Interviewer: The target is bis(5'-nucleosyl)-tetraphosphatase [asymmetrical] from Bacillota, with this sequence: MKKEKSCGAIVYRLDGDNILVLMVKHINGGHWSFPKGHVEQNETEAQTAKREIMEETGINVEIDTRFKEKVTYSPKKDVLKDVIFFAAKTEEKEYIRQQEEISKIEWVNLTDAEKKVAFENDRMMIKNFIKYITNHAEYERNI

The starting minibinder is: NLLEEIKMKNIDKVIEKMREVIADELPEAPKETQEEMLAEIKERLLDSDLIDFDSLLMMAYATREELAKKYRKAQAAANQ

Structure prediction before any mutation:
């Protein structure tokens, strides 16, 4: 059994009454998702997420580990892949797309994010993120 | 049995999704070529031991990318 692990985060910002999440389309994937990449030697999961977000989008964030979603799937026999997603609040609106790996980046209204993802696990993760963010005082202060 | 029925239903859903993806990303490919790609993807999904929708969909996306690269390489060679 071979194991693979990637880490990323739902990067979000507040825009009036809206919550915008940063979504990417990887060149080799063809589907919308969140910034993420493989864990490197000597990295924690949070360090991986921070590094990959900076590399792919140019945004430097602090990782909020109070939100943590793990999705596991088997892309082929004898391989398990875990993808760990945290949350990361940012005030930064501007991004710099890593042209070698990322074909598109978009700030997406959280209310539209479920429709944009292809995978059922990503939709469930978004639902859990909505519950997480609505239970925090910071979200309520912007209403 | 029940697991085989679940897998076949998931494969049907995955193939219909891939039909849309391929049509959007390779509109220049003839319809027959797009159907051949879908048939190859379906064969690989059937040959796998995967059952759940997301694992099958991930394999389908990866296979699609492989086939699209082969198609574009073949088109480049034919135009020389």
């Amino acid at each position: 059994m071979k194991k693979e692990k990637s880490c990323g985060a739902i990067v979000y910002r507040l825009d009036g009454d809206n919550i915008l999440v940063l979504m990417v389309k990887h060149i080799n994937g063809g589907h919308w998702s969140f910034p993420k990449g493989h864990v490197e030697q000597n990295e924690t999961e949070a360090q991986t997420a921070k590094r990959e977000i900076m590399e792919e989008t140019g945004i430097n964030v602090e990782i909020d580990t109070r939100f943590k979603e793990k999705v596991t799937y088997s892309p082929k026999k004898d391989v398990l892949k875990d993808v760990i997603f945290f949350a990361a609040k940012t005030e930064e609106k501007e991004y710099i797309r890593q042209q070698e790996e990322i074909s598109k980046i978009e700030w997406v209204n959280l209310t539209d994010a479920e429709k944009k993802v292809a995978f059922e696990n990503d939709r469930m993760m978004i639902k859990n993120f909505i519950k997480y963010i609505t239970n925090h005082a910071e979200y309520e202060r912007n209403i | 049995n029940l697991l085989e029925e679940i897998k076949m239903k998931n494969i049907d859903k995955v193939i219909e999704k891939m039909r849309e993806v391929i049509a959007d990303e390779l509109p220049e490919a003839p319809k027959e070529t797009q159907e051949e790609m879908l048939a190859e993807i379906k064969e690989r999904l059937l040959d796998s031991d995967l059952i759940d929708f997301d694992s099958l969909l991930m394999m389908a996306y990866a296979t699609r990318e492989e086939l699209a690269k082969k198609y574009r390489k073949a088109q480049a060679a034919a135009n020389q």

Designer: Every structure here, and every verdict on whether binding rises, falls or holds, is computed rather than measured.

Interviewer: Does binding survive the binder substitutions E25D, D54N and K69R intact?

Designer: No, it is predicted to weaken sharply. D54, on the binder's third helix, hydrogen-bonds to the backbone of target E120 and N121, while E25 and K69 only graze the target. Losing that carboxylate is a plausible cause, but the variant has no reliable placement to inspect.

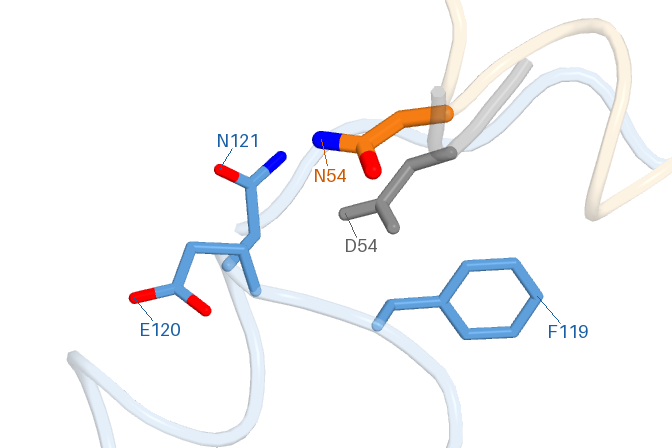
D54N near target F119, E120 and N121, with the old side chain gray, the new one orange and target residues blue. In every panel, a dashed line is a polar contact in that particular model; the text follows the consensus of the predictions, so the two can differ.

Interviewer: Is the M59D, E65K variant worse at binding than the baseline, our best design so far?

Designer: No, they're predicted to be comparable. K65 hydrogen-bonds to target N28, which E65 merely rested against. However, D59 gives up methionine's contact with target K76, and binder S55 loses its backbone bond to target S74. Gains and losses may cancel, and the starting design stays.

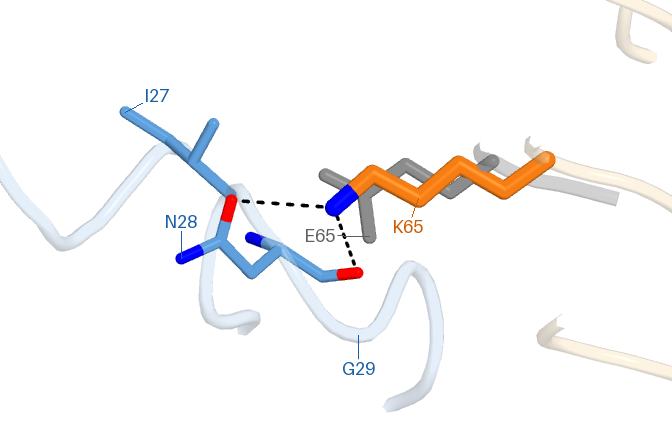
E65K beside target I27, N28 and G29.

Interviewer: Would D54Y, M59Y and E65H leave the binder binding any differently?

Designer: Yes, far more weakly in the prediction, with no dependable docking. Rings replace the side chains meeting target E120, K76 and N28. Tyrosine probably cannot reproduce D54's backbone bonds, though any of these substitutions could contribute.

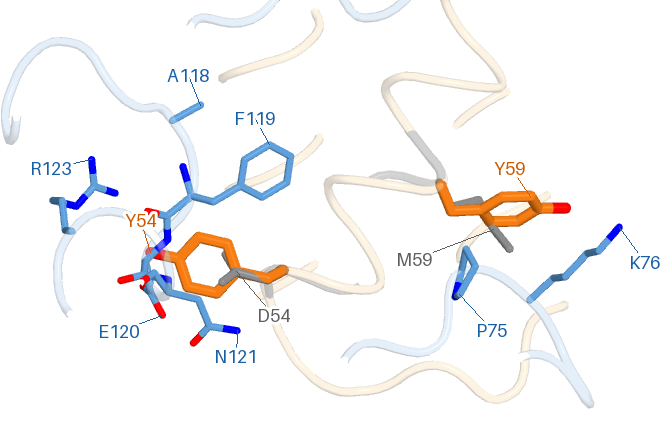
D54Y and M59Y overlaid on the earlier pose, near target P75, K76, E120 and N121.

Interviewer: Assess whether the S55N, Y61L variant is likely to gain or lose affinity.

Designer: It is predicted to gain, and becomes the baseline. N55 keeps serine's bond to the target's S74 backbone and adds contact with S74 and P75. L61 still meets target H31 and F119 but leaves A118. Binder L50 also reaches target P75, and binder R64 bonds to the target's N28 backbone. A closer fit along these loops may explain the gain.

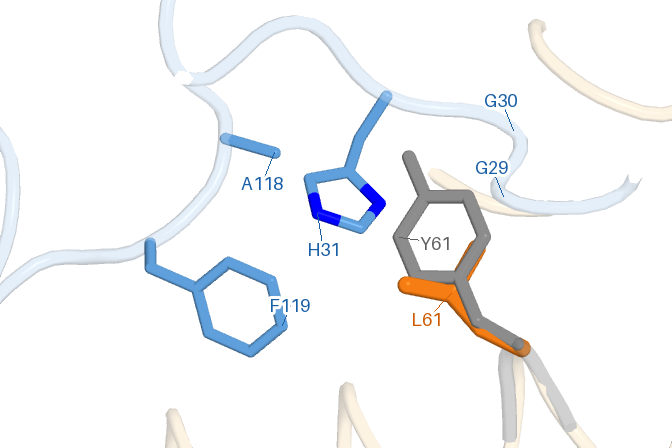
Y61L beside target H31, A118 and F119.

Interviewer: Which direction does binding move with E25N and L61Y?

Designer: Nowhere; it is predicted to stay flat, so the baseline stands. Y61 touches target H31 and F119 just as leucine does, suggesting either suits this patch. On the first helix, N25 and V21 pick up target G29, while binder R64 loses its bond to that glycine's backbone.

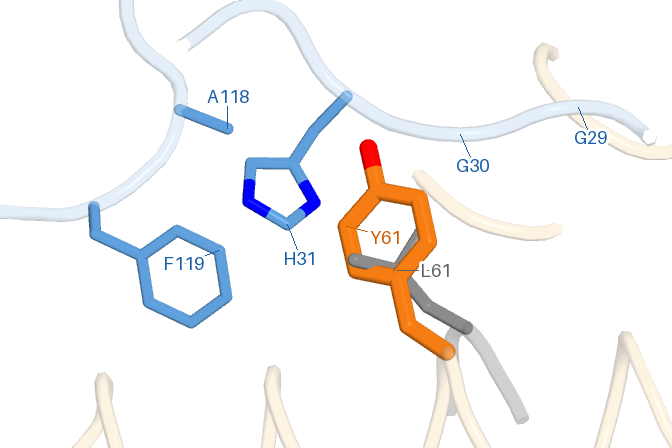
L61Y near target G30, H31 and F119.

Interviewer: Does binding hold up under D54E, M58Y and L61Y?

Designer: Yes, it is predicted to improve, and this becomes the baseline. E54 keeps the backbone bonds to target E120 and N121, and the longer side chain appears to avoid aspartate's close approach to E120's negative charge. Y58 lies against target Y73 and F119, as methionine did, and adds a hydrogen bond to N121. Y61 spreads to target G30 and A118.

The binder also shifts, forming salt bridges from its E25 and D47 to target K25 and K77 respectively, while N55 loses its bond to target S74. No substitution can take sole credit.

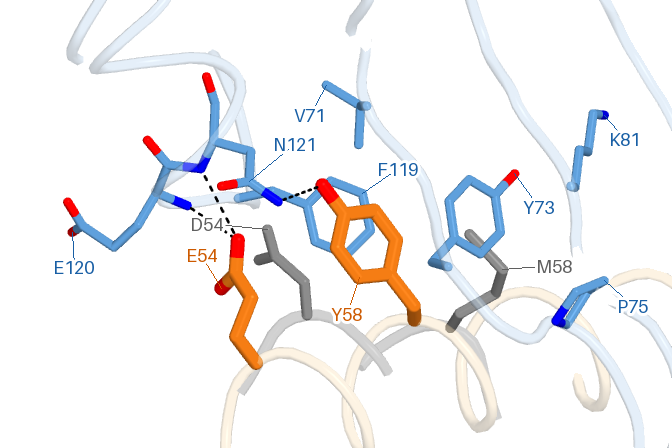
D54E and M58Y among target Y73, F119, E120 and N121.

Interviewer: Is the E25A, R44Q, E54R variant a poorer binder than that baseline?

Designer: Yes, predicted to be much poorer, and its placement is uncertain. R44 had no lasting target contact, but alanine cannot keep the bridge to target K25. Arginine at 54 puts a hydrogen-bond donor where the target's backbone seems to need an acceptor.

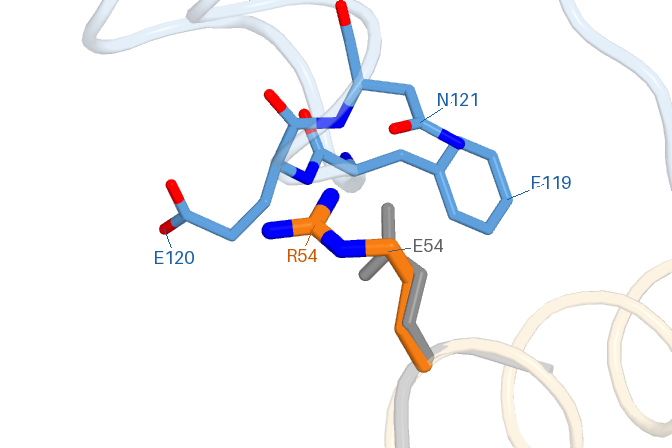
E54R overlaid on the earlier pose, beside target F119, E120 and N121.

Interviewer: Would E25K, Y58G and A68H make any difference to binding?

Designer: Yes, predicted binding is far weaker, with no convincing complex. Glycine removes the ring lying against target Y73 and F119 and tends to destabilize helices. The new lysine could repel target K25, and histidine adds bulk where A68 met target N28.

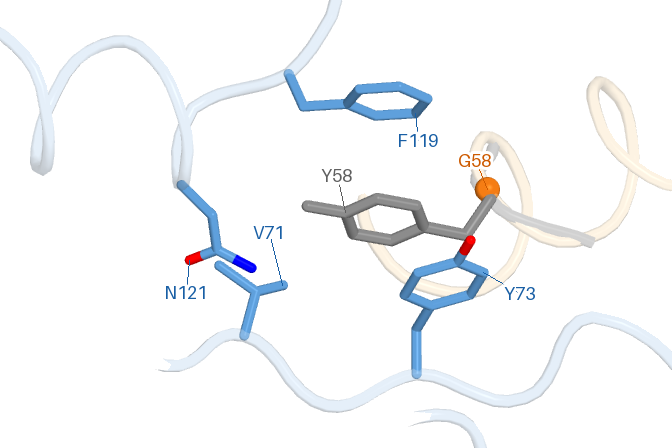
Y58G overlaid on the earlier pose, near target Y73, F119 and N121.

Interviewer: Is E25D with E54G and Y58R likely to gain or lose affinity?

Designer: Likely to lose a great deal, by prediction. R58 preserves tyrosine's contacts and even adds a salt bridge to target D122. But G54 abandons the backbone bonds to target E120 and N121, and D25 loses the bridge to target K25. An extra charge pair apparently cannot make up for those losses.

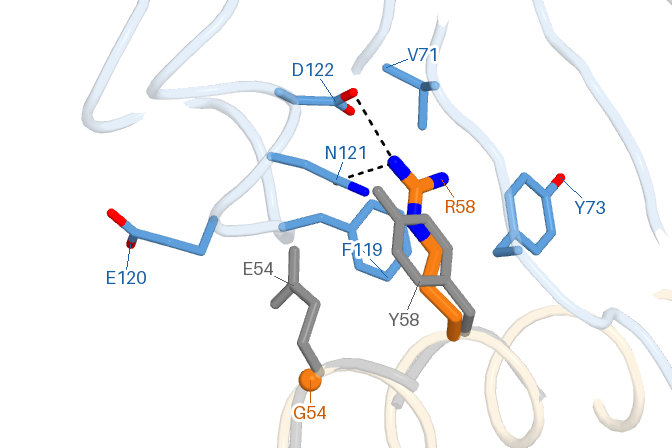
Y58R and E54G near target Y73, F119, N121 and D122.

Interviewer: Which way does binding go with Y58I and E65H?

Designer: Steeply downward in the prediction, without a trustworthy pose. Isoleucine has neither a flat ring for target Y73 and F119 nor a hydroxyl for N121. Histidine also replaces the glutamate against target N28, so the cause is unresolved.

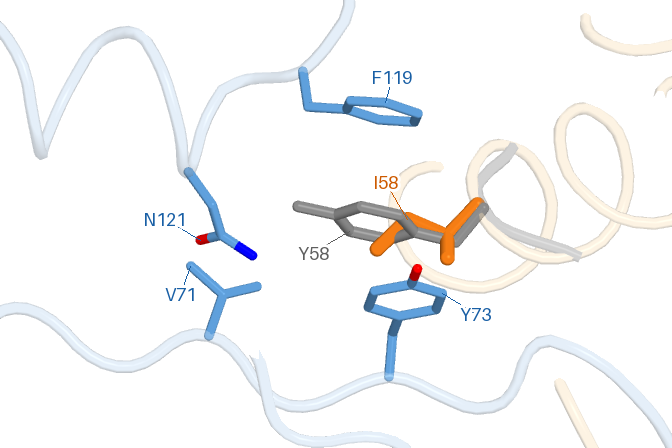
Y58I overlaid on the earlier pose, near target Y73, F119 and N121.

Interviewer: Does binding come through E54D and Y58F intact?

Designer: No, it is predicted to weaken greatly. D54 keeps the backbone bonds but again sits close to target E120's charge. F58 keeps the aromatic contacts and reaches target P75 and K81, but cannot hydrogen-bond to N121. Earlier contacts return, and binder E25 loses target K25. Glutamate's length and tyrosine's hydroxyl may together support the shifted arrangement.

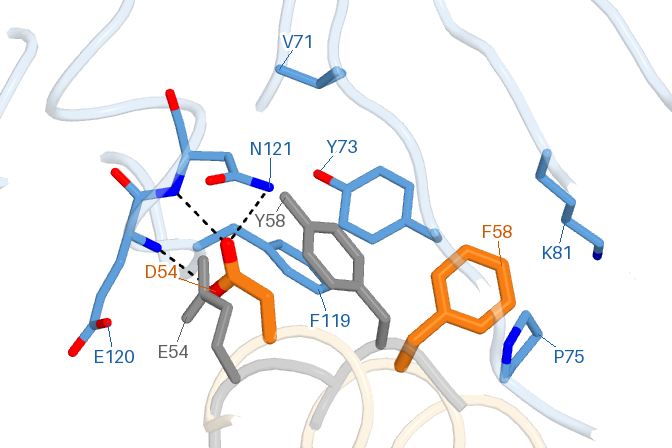
E54D and Y58F among target Y73, P75, F119, E120 and N121.

Interviewer: Is the E54Q, Y61F, R72Q variant worse than the baseline?

Designer: Yes, it is predicted to be worse. F61 retains tyrosine's contacts, and Q72 still hydrogen-bonds to target N28, though with less packing. Q54 keeps the backbone bond to target E120 but loses the one to N121, along with contact with F119. That suggests a neutral amide only partly replaces the carboxylate.

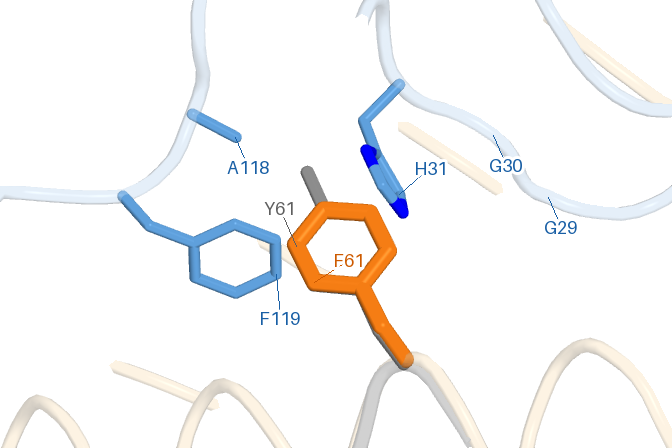
Y61F beside target G30, H31, A118 and F119.

Interviewer: Would the binder bind any differently with E25N, L57K and E65L?

Designer: Yes, it is expected to bind far more weakly. N25 trades the bridge to target K25 for a bond to target I27's backbone. K57 still touches target F119 and bonds to A118's backbone, while L65 stays against target N28, which binder A68 leaves. These contacts hardly explain the drop, though placing a charge beside F119 may be costly.

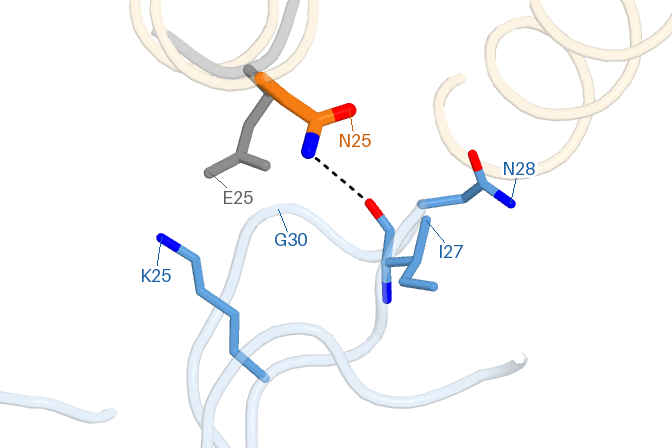
E25N near target K25, I27 and G30.

Interviewer: Assess whether D47E, E54V and T63Y would raise or lower affinity.

Designer: They are predicted to lower it greatly, leaving the docking unresolved. Valine's side chain cannot hydrogen-bond to the backbone of target E120 and N121. E47 lengthens the acid paired with target K77, and Y63 adds a large ring where threonine just brushed target P75.

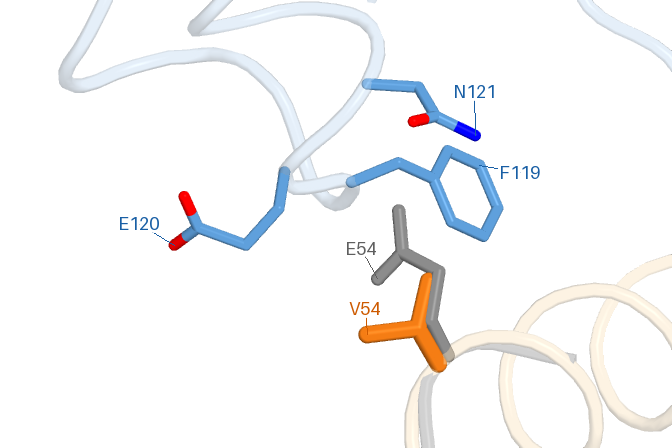
E54V overlaid on the earlier pose, beside target F119, E120 and N121.

Interviewer: Where does binding move with M59Y and E65H?

Designer: Far downward, as modelled, and no credible pose emerges. Flexible M59 lies along target S74, P75 and K76, where a rigid ring may fit poorly. However, every variant with E65H has fared badly so far, and neither substitution appears alone.

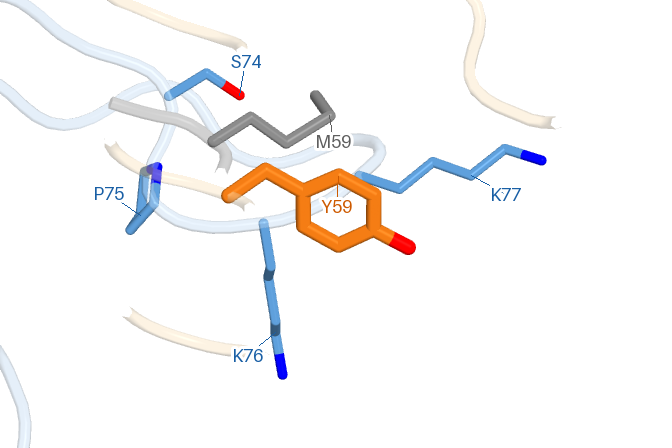
M59Y beside target S74, P75 and K76.

Interviewer: Does binding withstand I6E, E25N and A62S?

Designer: Yes, it is predicted to improve, giving a new baseline. N25 exchanges the bridge to target K25 for a bond to target I27's backbone. S62 touches target P75 as alanine did, and position 6 stays off the interface. Binder R64 and E65 now engage target G29, and binder R72 rests against I27. A better grip on that loop may be responsible, although earlier variants with E25N brought no gain.

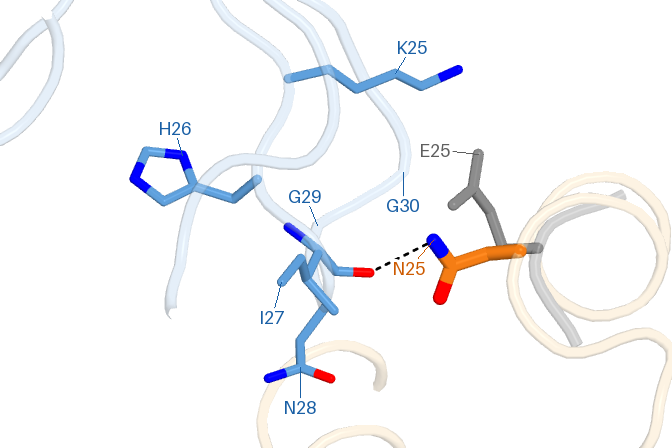
E25N beside target K25, I27, N28 and G29.

Interviewer: Is the E54Y, K69A variant weaker than this baseline?

Designer: Yes, predicted to be far weaker, with no secure placement. Tyrosine again displaces the carboxylate that bonds to the backbone of target E120 and N121, and alanine removes the long side chain touching target N28.

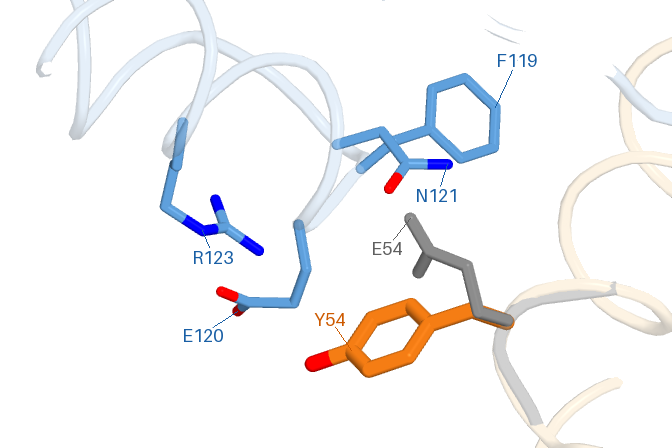
E54Y overlaid on the earlier pose, near target F119, E120, N121 and R123.

Interviewer: Would Y58N, Y61L and R72D change how well it binds?

Designer: Yes, predicted binding is much weaker and the pose is unreliable. Asparagine lacks the ring that met target Y73 and F119, and aspartate cannot donate arginine's hydrogen bond to target I27's backbone. Leucine at 61 was tolerated earlier, making it a less likely cause.

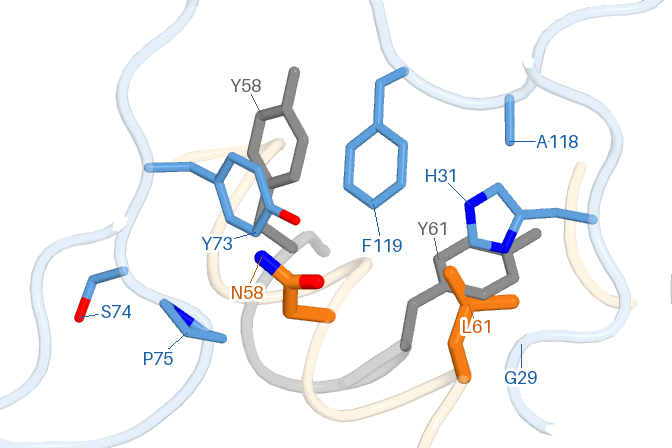
Y58N and Y61L near target H31, Y73 and F119.

Interviewer: Which design comes out best overall?

Designer: The one carrying I6E, E25N, D54E, S55N, M58Y and A62S. It is predicted to bind far better than the start, with a confidently modelled interface. Its sequence is: NLLEEEKMKNIDKVIEKMREVIADNLPEAPKETQEEMLAEIKERLLDSDLIDFENLLYMAYSTREELAKKYRKAQAAANQ

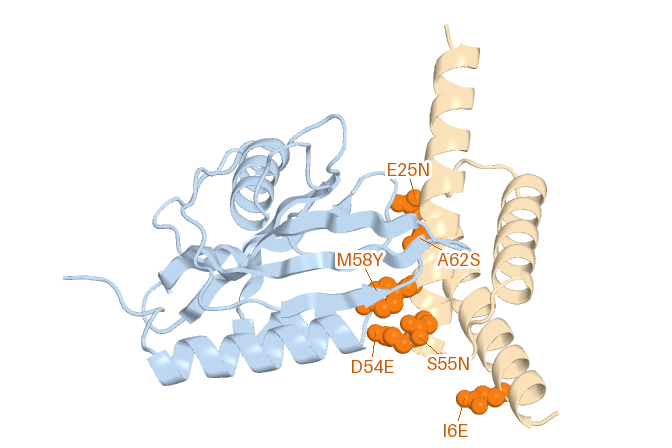
The final complex, with the target pale blue, the binder pale orange and side chains changed from the start as orange spheres.

Interviewer: What does this target want from a binder?

Designer: The predictions favor a third helix anchored by glutamate at 54, accepting hydrogen bonds from the backbone of target E120 and N121. They favor tyrosine at 58, with its ring against target Y73 and F119 and its hydroxyl at N121. Binder L57 and Y61 add hydrophobic cover around F119, and leucine can also serve at 61.

At the edges, binder M59 and S62 meet the target loop around P75, and binder D47 pairs with target K77. The target's I27 to G29 loop takes backbone hydrogen bonds from binder N25, R64 and R72, with E65 and K69 alongside.

The predictions argue against removing the acid at 54 or the tyrosine at 58, and more tentatively against lysine at 57, tyrosine at 59 and histidine at 65. Substitutions always came in groups, so these preferences are inferred from recurring patterns.